The starting design is a 115-residue nanobody that sits across the strands and neighboring loops of its target, an Immunity protein 35 domain-containing protein from Actinomycetes. Every structure and outcome here is predicted by computation; none is measured.

Target: METESGESYEGISEDLLFELIGELSYPDNSFLTIESQGSGDQWYVVVTLDSDDRLEVEYRNPERREHRVVPGGTASRVASDVTIWVSSVVHR

Starting nanobody: QLQLVESGGGLVQAGGSMRLSCAASRNDDIWVIGWHRQAPGKQRELVAKIFFHRTAYADSVKGRFTISRDNTKNTVYLQMNSLKVEDTAVYYCAALLRGSSSRYWGQGTQVTVSS

The predicted pose of the binder on its target:
Amino acid sequence: METESGESYEGISEDLLFELIGELSYPDNSFLTIESQGSGDQWYVVVTLDSDDRLEVEYRNPERREHRVVPGGTASRVASDVTIWVSSVVHR
Amino acid sequence: QLQLVESGGGLVQAGGSMRLSCAASRNDDIWVIGWHRQAPGKQRELVAKIFFHRTAYADSVKGRFTISRDNTKNTVYLQMNSLKVEDTAVYYCAALLRGSSSRYWGQGTQVTVSS
Repeated sequence: METESGESYEGISEDLLFELIGELSYPDNSFLTIESQGSGDQWYVVVTLDSDDRLEVEYRNPERREHRVVPGGTASRVASDVTIWVSSVVHR
Repeated sequence: QLQLVESGGGLVQAGGSMRLSCAASRNDDIWVIGWHRQAPGKQRELVAKIFFHRTAYADSVKGRFTISRDNTKNTVYLQMNSLKVEDTAVYYCAALLRGSSSRYWGQGTQVTVSS
């Protein structure tokens, strides 16, 4: 997991994700990414913060033909939803 | 390697307009591309960026500057309108590639706004 400001973490937990979402700041640190390890263009998630302090989540998994961008709601909801999604793609 | 080349800077009167260009040597795997500026004696600051399917602007330029991208030319533009003397700075093109921990920077182009 990596933020635009350059913070980097191996693995993911809901609590860590919630903390890092709380550190997002428009426009300088406006997104964080979670991506598969390994070679090639695999799955990823992007969480973004816009100028109105709204969160948005982009999910991409080529193996499932999934690519969607959805409103995130609250930071706690985003942390939960993203953690669930990442668990589902890691444990296939 | 990614190379970034800025052009379009120069001298302009306050209230005027100017367009900067940044030619990128490649277009794949760029997650973020945009403009930073550094005025004399100040820290480099973000001006505008394109990232994924969005744009973002510093509050000081919002509504006056517009960033755009032409993927067929691997070029990013900064349209600067209603220029103010405080916009005087060296403007740098910057990009962040997927998987990279650091940005690539152009050499910079001087923009000078006279009153």

Numbering runs sequentially along each chain, not by an antibody scheme. Binder V32, F51 and F52 gather around target F31, while binder W31, L46 and A56 rest against target T33, P27 and Y26, respectively. Salt bridges link binder K49 and R103 to target E4, binder R54 to target E56, and binder R98 to target E35. This design is the first incumbent, and each candidate changes the nanobody that leads at the time.

## Candidate 1

Y57L+R98L+S100D underperforms the incumbent in silico and yields no reliable pose. Leucine cannot keep R98's salt bridge to target E35, and aspartate adds negative charge where S100 grazes target E2. Either could hurt, but the changes are not separated.

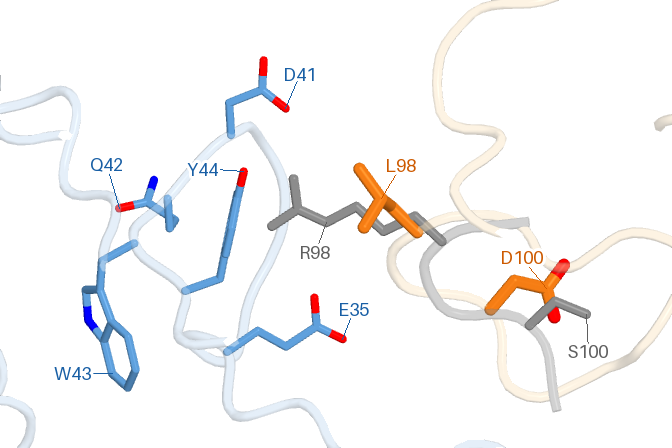
R98L and S100D near target E35 and Y44, with old side chains gray, new ones orange and target residues blue. Dashes in these pictures mark polar contacts in a single prediction; the discussion ignores those that don't recur across predictions.

## Candidate 2

L96R outperforms the incumbent by a wide margin in silico and replaces it. The CDR3 leucine only brushes target F31, whereas arginine hydrogen-bonds to the backbone of target E4. Binder W31, L46 and K49 also gain packing. A long, positive hydrogen-bond donor plausibly suits the target's acidic N-terminal stretch.

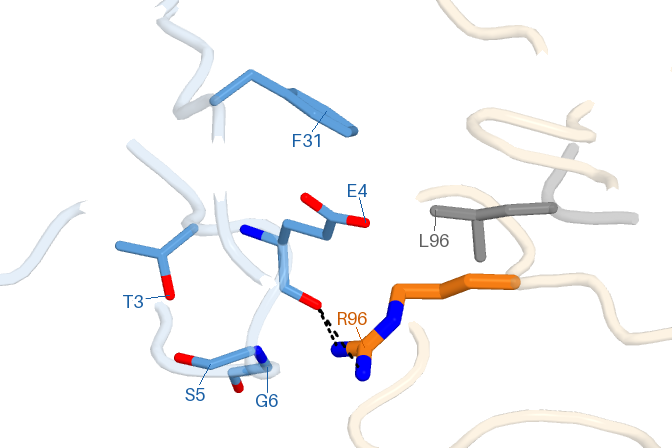
L96R beside target E4 and F31.

## Candidate 3

R103Y draws level in silico, so the incumbent stays. Salt bridges to target E4 and D28 give way to a hydrogen bond with E4's backbone, and packing shifts elsewhere. This positive charge appears dispensable.

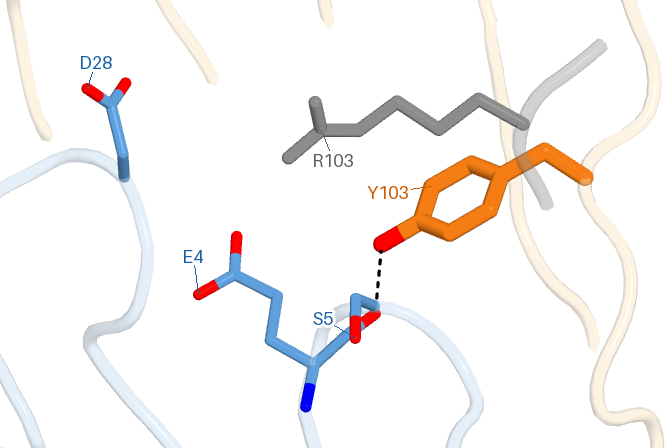
R103Y with target E4, S5 and D28.

## Candidate 4

With R98S, the design underperforms heavily in silico. The arginine lies against target E35, pairs with its charge and hydrogen-bonds to the backbone of target S36. Serine probably lacks the necessary reach and charge, though its variant cannot be placed confidently.

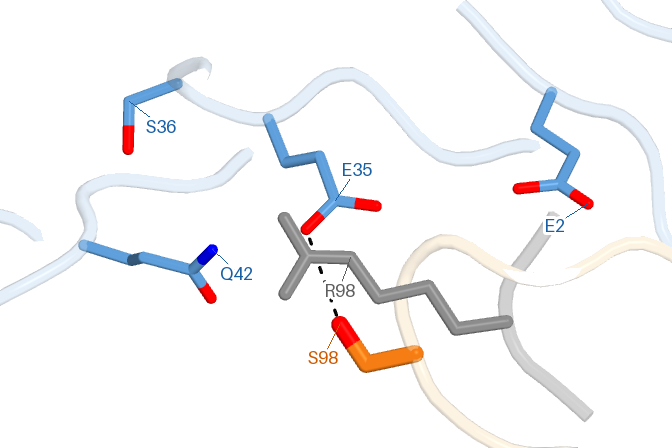
R98S near target E35 and S36.

## Candidate 5

R96N underperforms sharply in silico, leaving the binding mode uncertain. Asparagine can donate hydrogen bonds, but it is neutral and may be too short to reach the backbone of target E4 as arginine does.

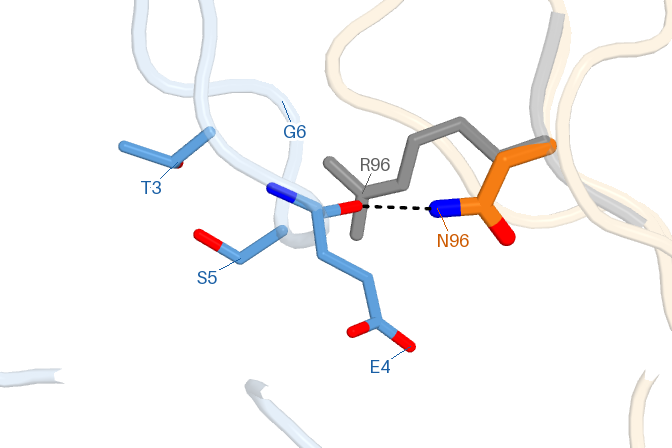
R96N alongside target T3 through G6.

## Candidate 6

R54K+Y57H+R98Q greatly underperforms in silico. Where R54 bridges target E56 and E58, lysine holds only E56. Glutamine reduces the salt bridge with target E35 to a hydrogen bond, while histidine preserves the main-chain bond to target Y26. Diminished charge pairing is the likeliest explanation.

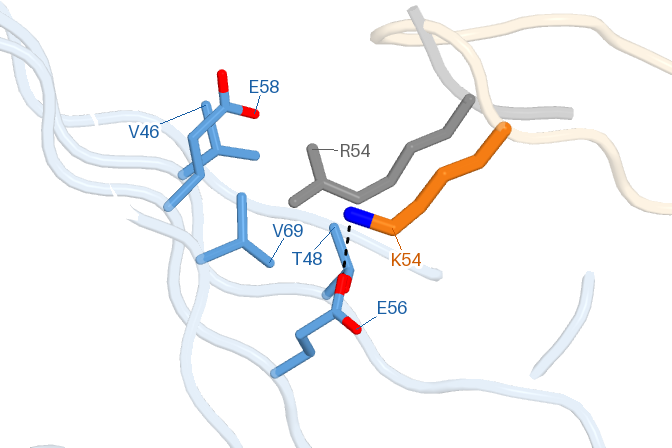
R54K facing target E56 and E58.

## Candidate 7

In silico, K49Y+F52M+Y57M underperforms by far, and no dependable pose emerges. The incumbent's K49 pairs with target E4 and hydrogen-bonds to target S30 and the P27 backbone, while its F52 covers target F31, T33, Y44 and V46. Losing either the charge or that ring could be costly.

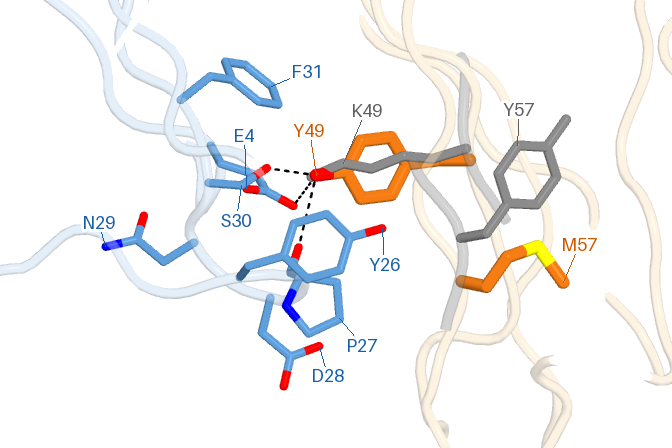
K49Y and Y57M near target E4, Y26, P27 and S30.

## Candidate 8

F51Q+R54G+Y57F underperforms severely in silico. It removes a ring that rests on target F31 and T48, along with the arginine serving target E56 and E58. With the placement unresolved, blame cannot be apportioned.

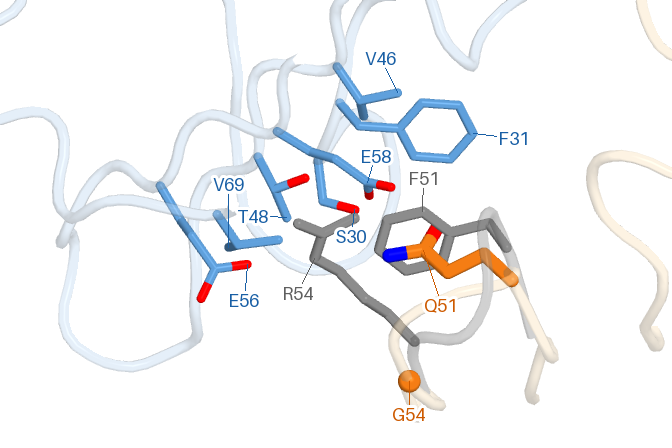
F51Q and R54G with target F31, T48, E56 and E58.

## Candidate 9

W31R+V32L+S101T outperforms in silico and becomes the incumbent. In CDR1, position 31 trades packing against target E2, F31 and T33 for a salt bridge to target E35. Leucine touches target E4 as well as F31, and threonine settles against target G6 and E7. Binder R103 loses its salt bridges, again suggesting they are optional. No single change can be credited from this comparison.

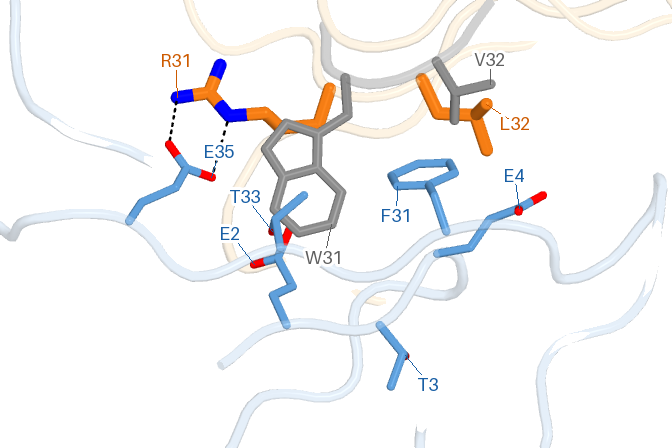
W31R and V32L among target E2, E4, F31 and E35.

## Candidate 10

Y57N roughly matches the incumbent in silico and is not kept. The hydrogen bond to target Y26 survives. It comes from the binder's backbone, which probably explains why the ring can go.

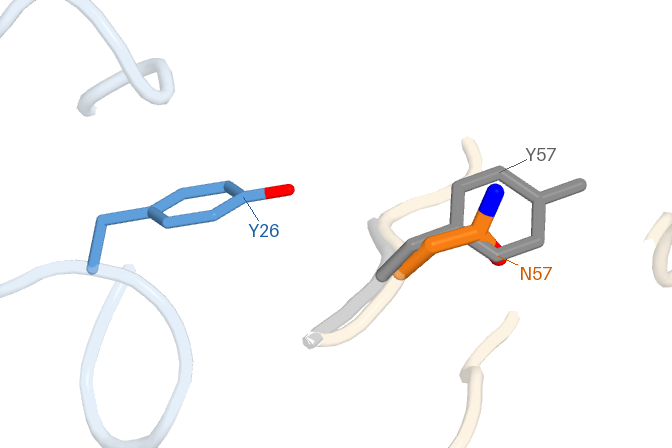
Y57N next to target Y26.

## Candidate 11

L32N+F52S+S100N underperforms markedly in silico, with no convincing complex. Small polar groups replace the leucine against target E4 and F31 and the phenylalanine over target T33, E35, Y44 and V46. Lost hydrophobic packing is a reasonable suspect, since binder S100 makes little contact.

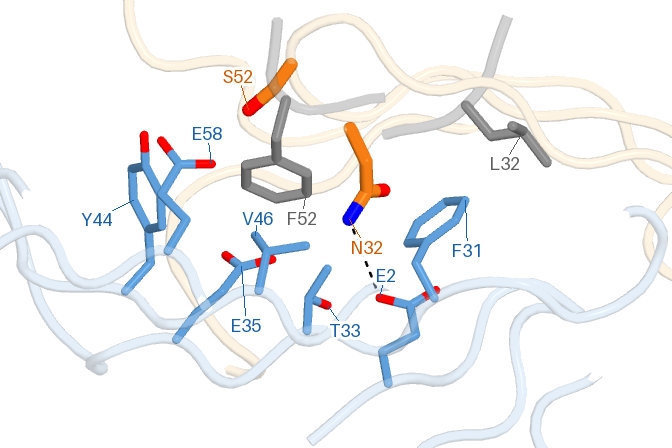
F52S and L32N near target F31, T33, Y44 and V46.

## Candidate 12

H53P underperforms drastically in silico and has no trustworthy placement. The histidine only skims target Y44, so contacts do not explain this. Proline restricts the backbone and may distort CDR2 between binder F52 and R54.

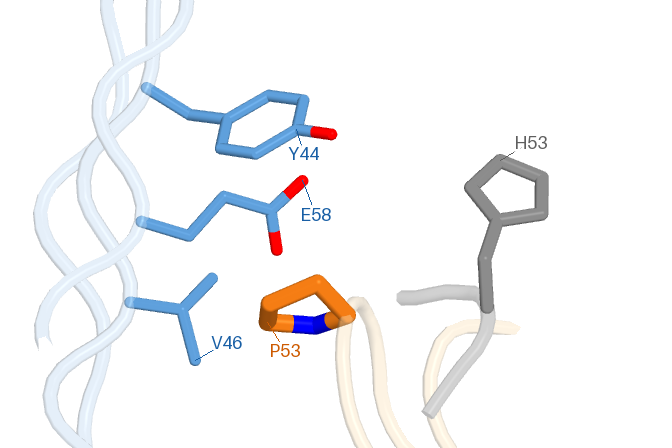
H53P laid onto the incumbent's pose, near target Y44, V46 and E58.

## Candidate 13

The reversion L32V outperforms the incumbent in silico and is carried forward. Valine gives up target E4 but stays on target F31, which binder R31 now also touches. The smaller residue may leave its neighbor more room. Candidate 9's gain therefore seems to come from W31R, S101T or both.

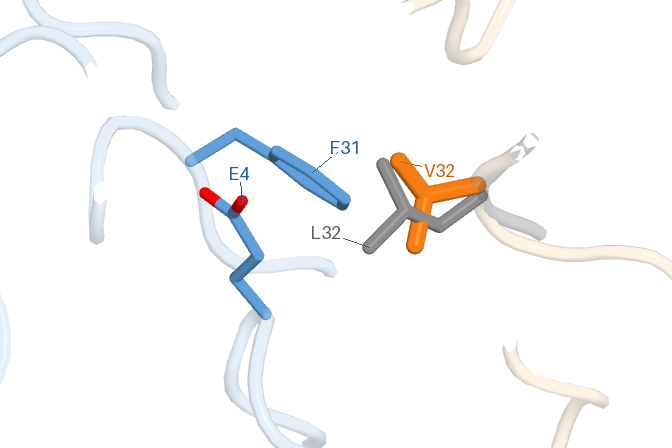
L32V beside target E4 and F31.

## Candidate 14

F51W+R96S+S100L underperforms by a large margin in silico. Tryptophan retains packing on target F31 and T48, and position 100 stays peripheral. Serine, however, loses everything R96 now supplies: a salt bridge to target E2, hydrogen bonds to the T3 and E4 backbone, and packing along S5 and G6. That loss is the probable cause, consistent with R96N.

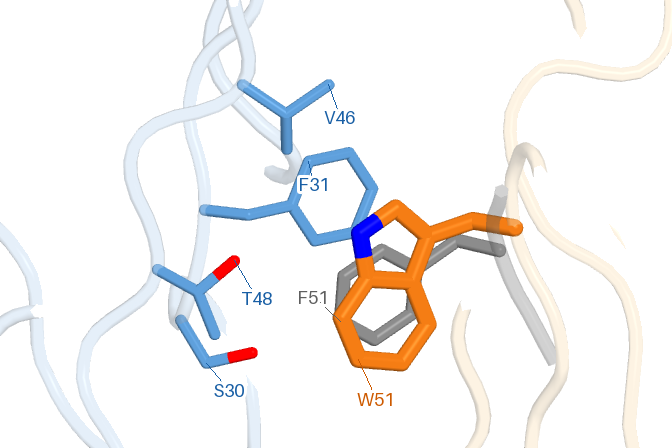
F51W against target F31 and T48.

## Candidate 15

F51V strongly underperforms in silico. Valine still meets target F31 but no longer spans to T48. Binder R54 now leans on that threonine and loses target E58, suggesting that the ring both fills space and helps position the arginine.

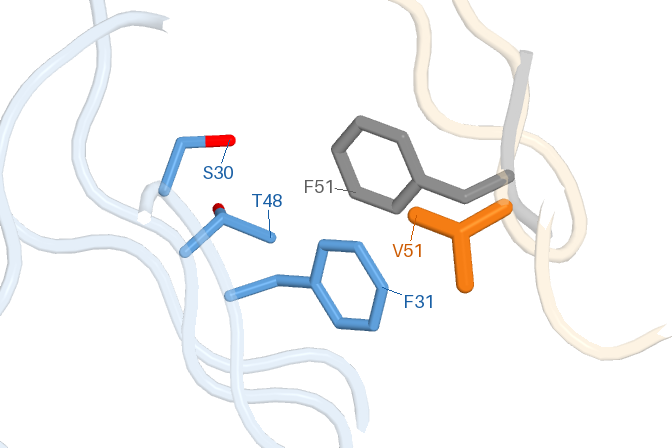
F51V with target S30, F31 and T48.

## Candidate 16

Carrying R54L, the design underperforms steeply in silico. Leucine lies against target T48, but the salt bridges to target E56 and E58 disappear. Nonpolar contact appears to be a poor substitute for charge here.

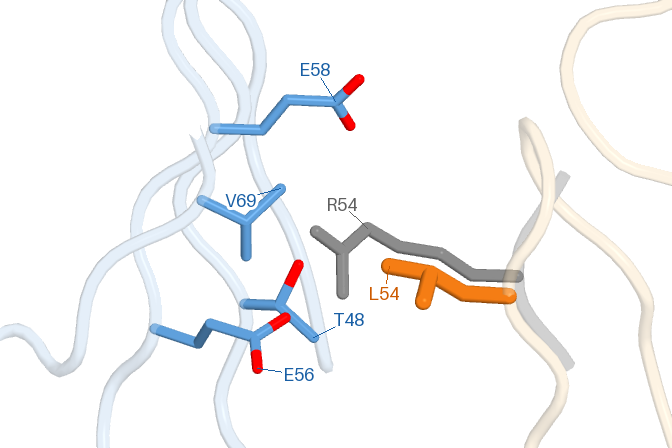
R54L near target T48, E56 and E58.

## Candidate 17

F51Y+R54P+A56N greatly underperforms in silico, and its docking is uncertain. Proline removes the charge facing target E56 and E58 and may strain the loop. The other changes add polarity where the incumbent packs against target F31, T48 and Y26, so any of them could contribute.

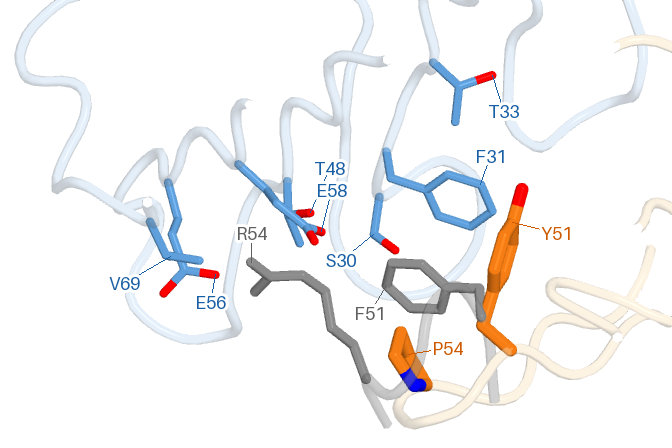
F51Y and R54P among target F31, T48, E56 and E58.

## The resulting design

The best design overall is candidate 13, which differs from the start by W31R+L96R+S101T and far outperforms it in silico. Its predicted interface is moderately confident.

Final nanobody: QLQLVESGGGLVQAGGSMRLSCAASRNDDIRVIGWHRQAPGKQRELVAKIFFHRTAYADSVKGRFTISRDNTKNTVYLQMNSLKVEDTAVYYCAARLRGSTSRYWGQGTQVTVSS

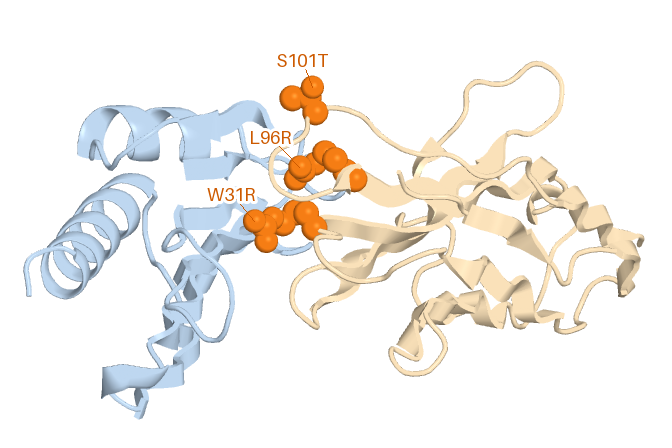
The whole final complex, with the target pale blue, the binder pale orange and side chains that differ from the start as orange spheres.

The predictions favor a binder that covers the patch around target F31 with hydrophobic groups and meets the surrounding glutamates with long, positive side chains. For packing, they favor phenylalanine at binder position 51 and valine over leucine at 32. Binder F52 covers target T33, Y44 and V46, although it is only ever changed in combination.

For charge, they favor arginine at binder position 54 for target E56 and E58, at 98 for target E35, and at 96 for target E2 and the adjoining backbone. Single changes support each of these. Binder R31, finally paired with target E2 and E35, and binder K49, paired with target E4, fit the pattern on less direct evidence.

Binder positions 57 and 103 tolerate the single changes tried. The things to avoid, by these predictions, are shortening or neutralizing the key arginines, shrinking the CDR2 aromatics and putting proline into that loop.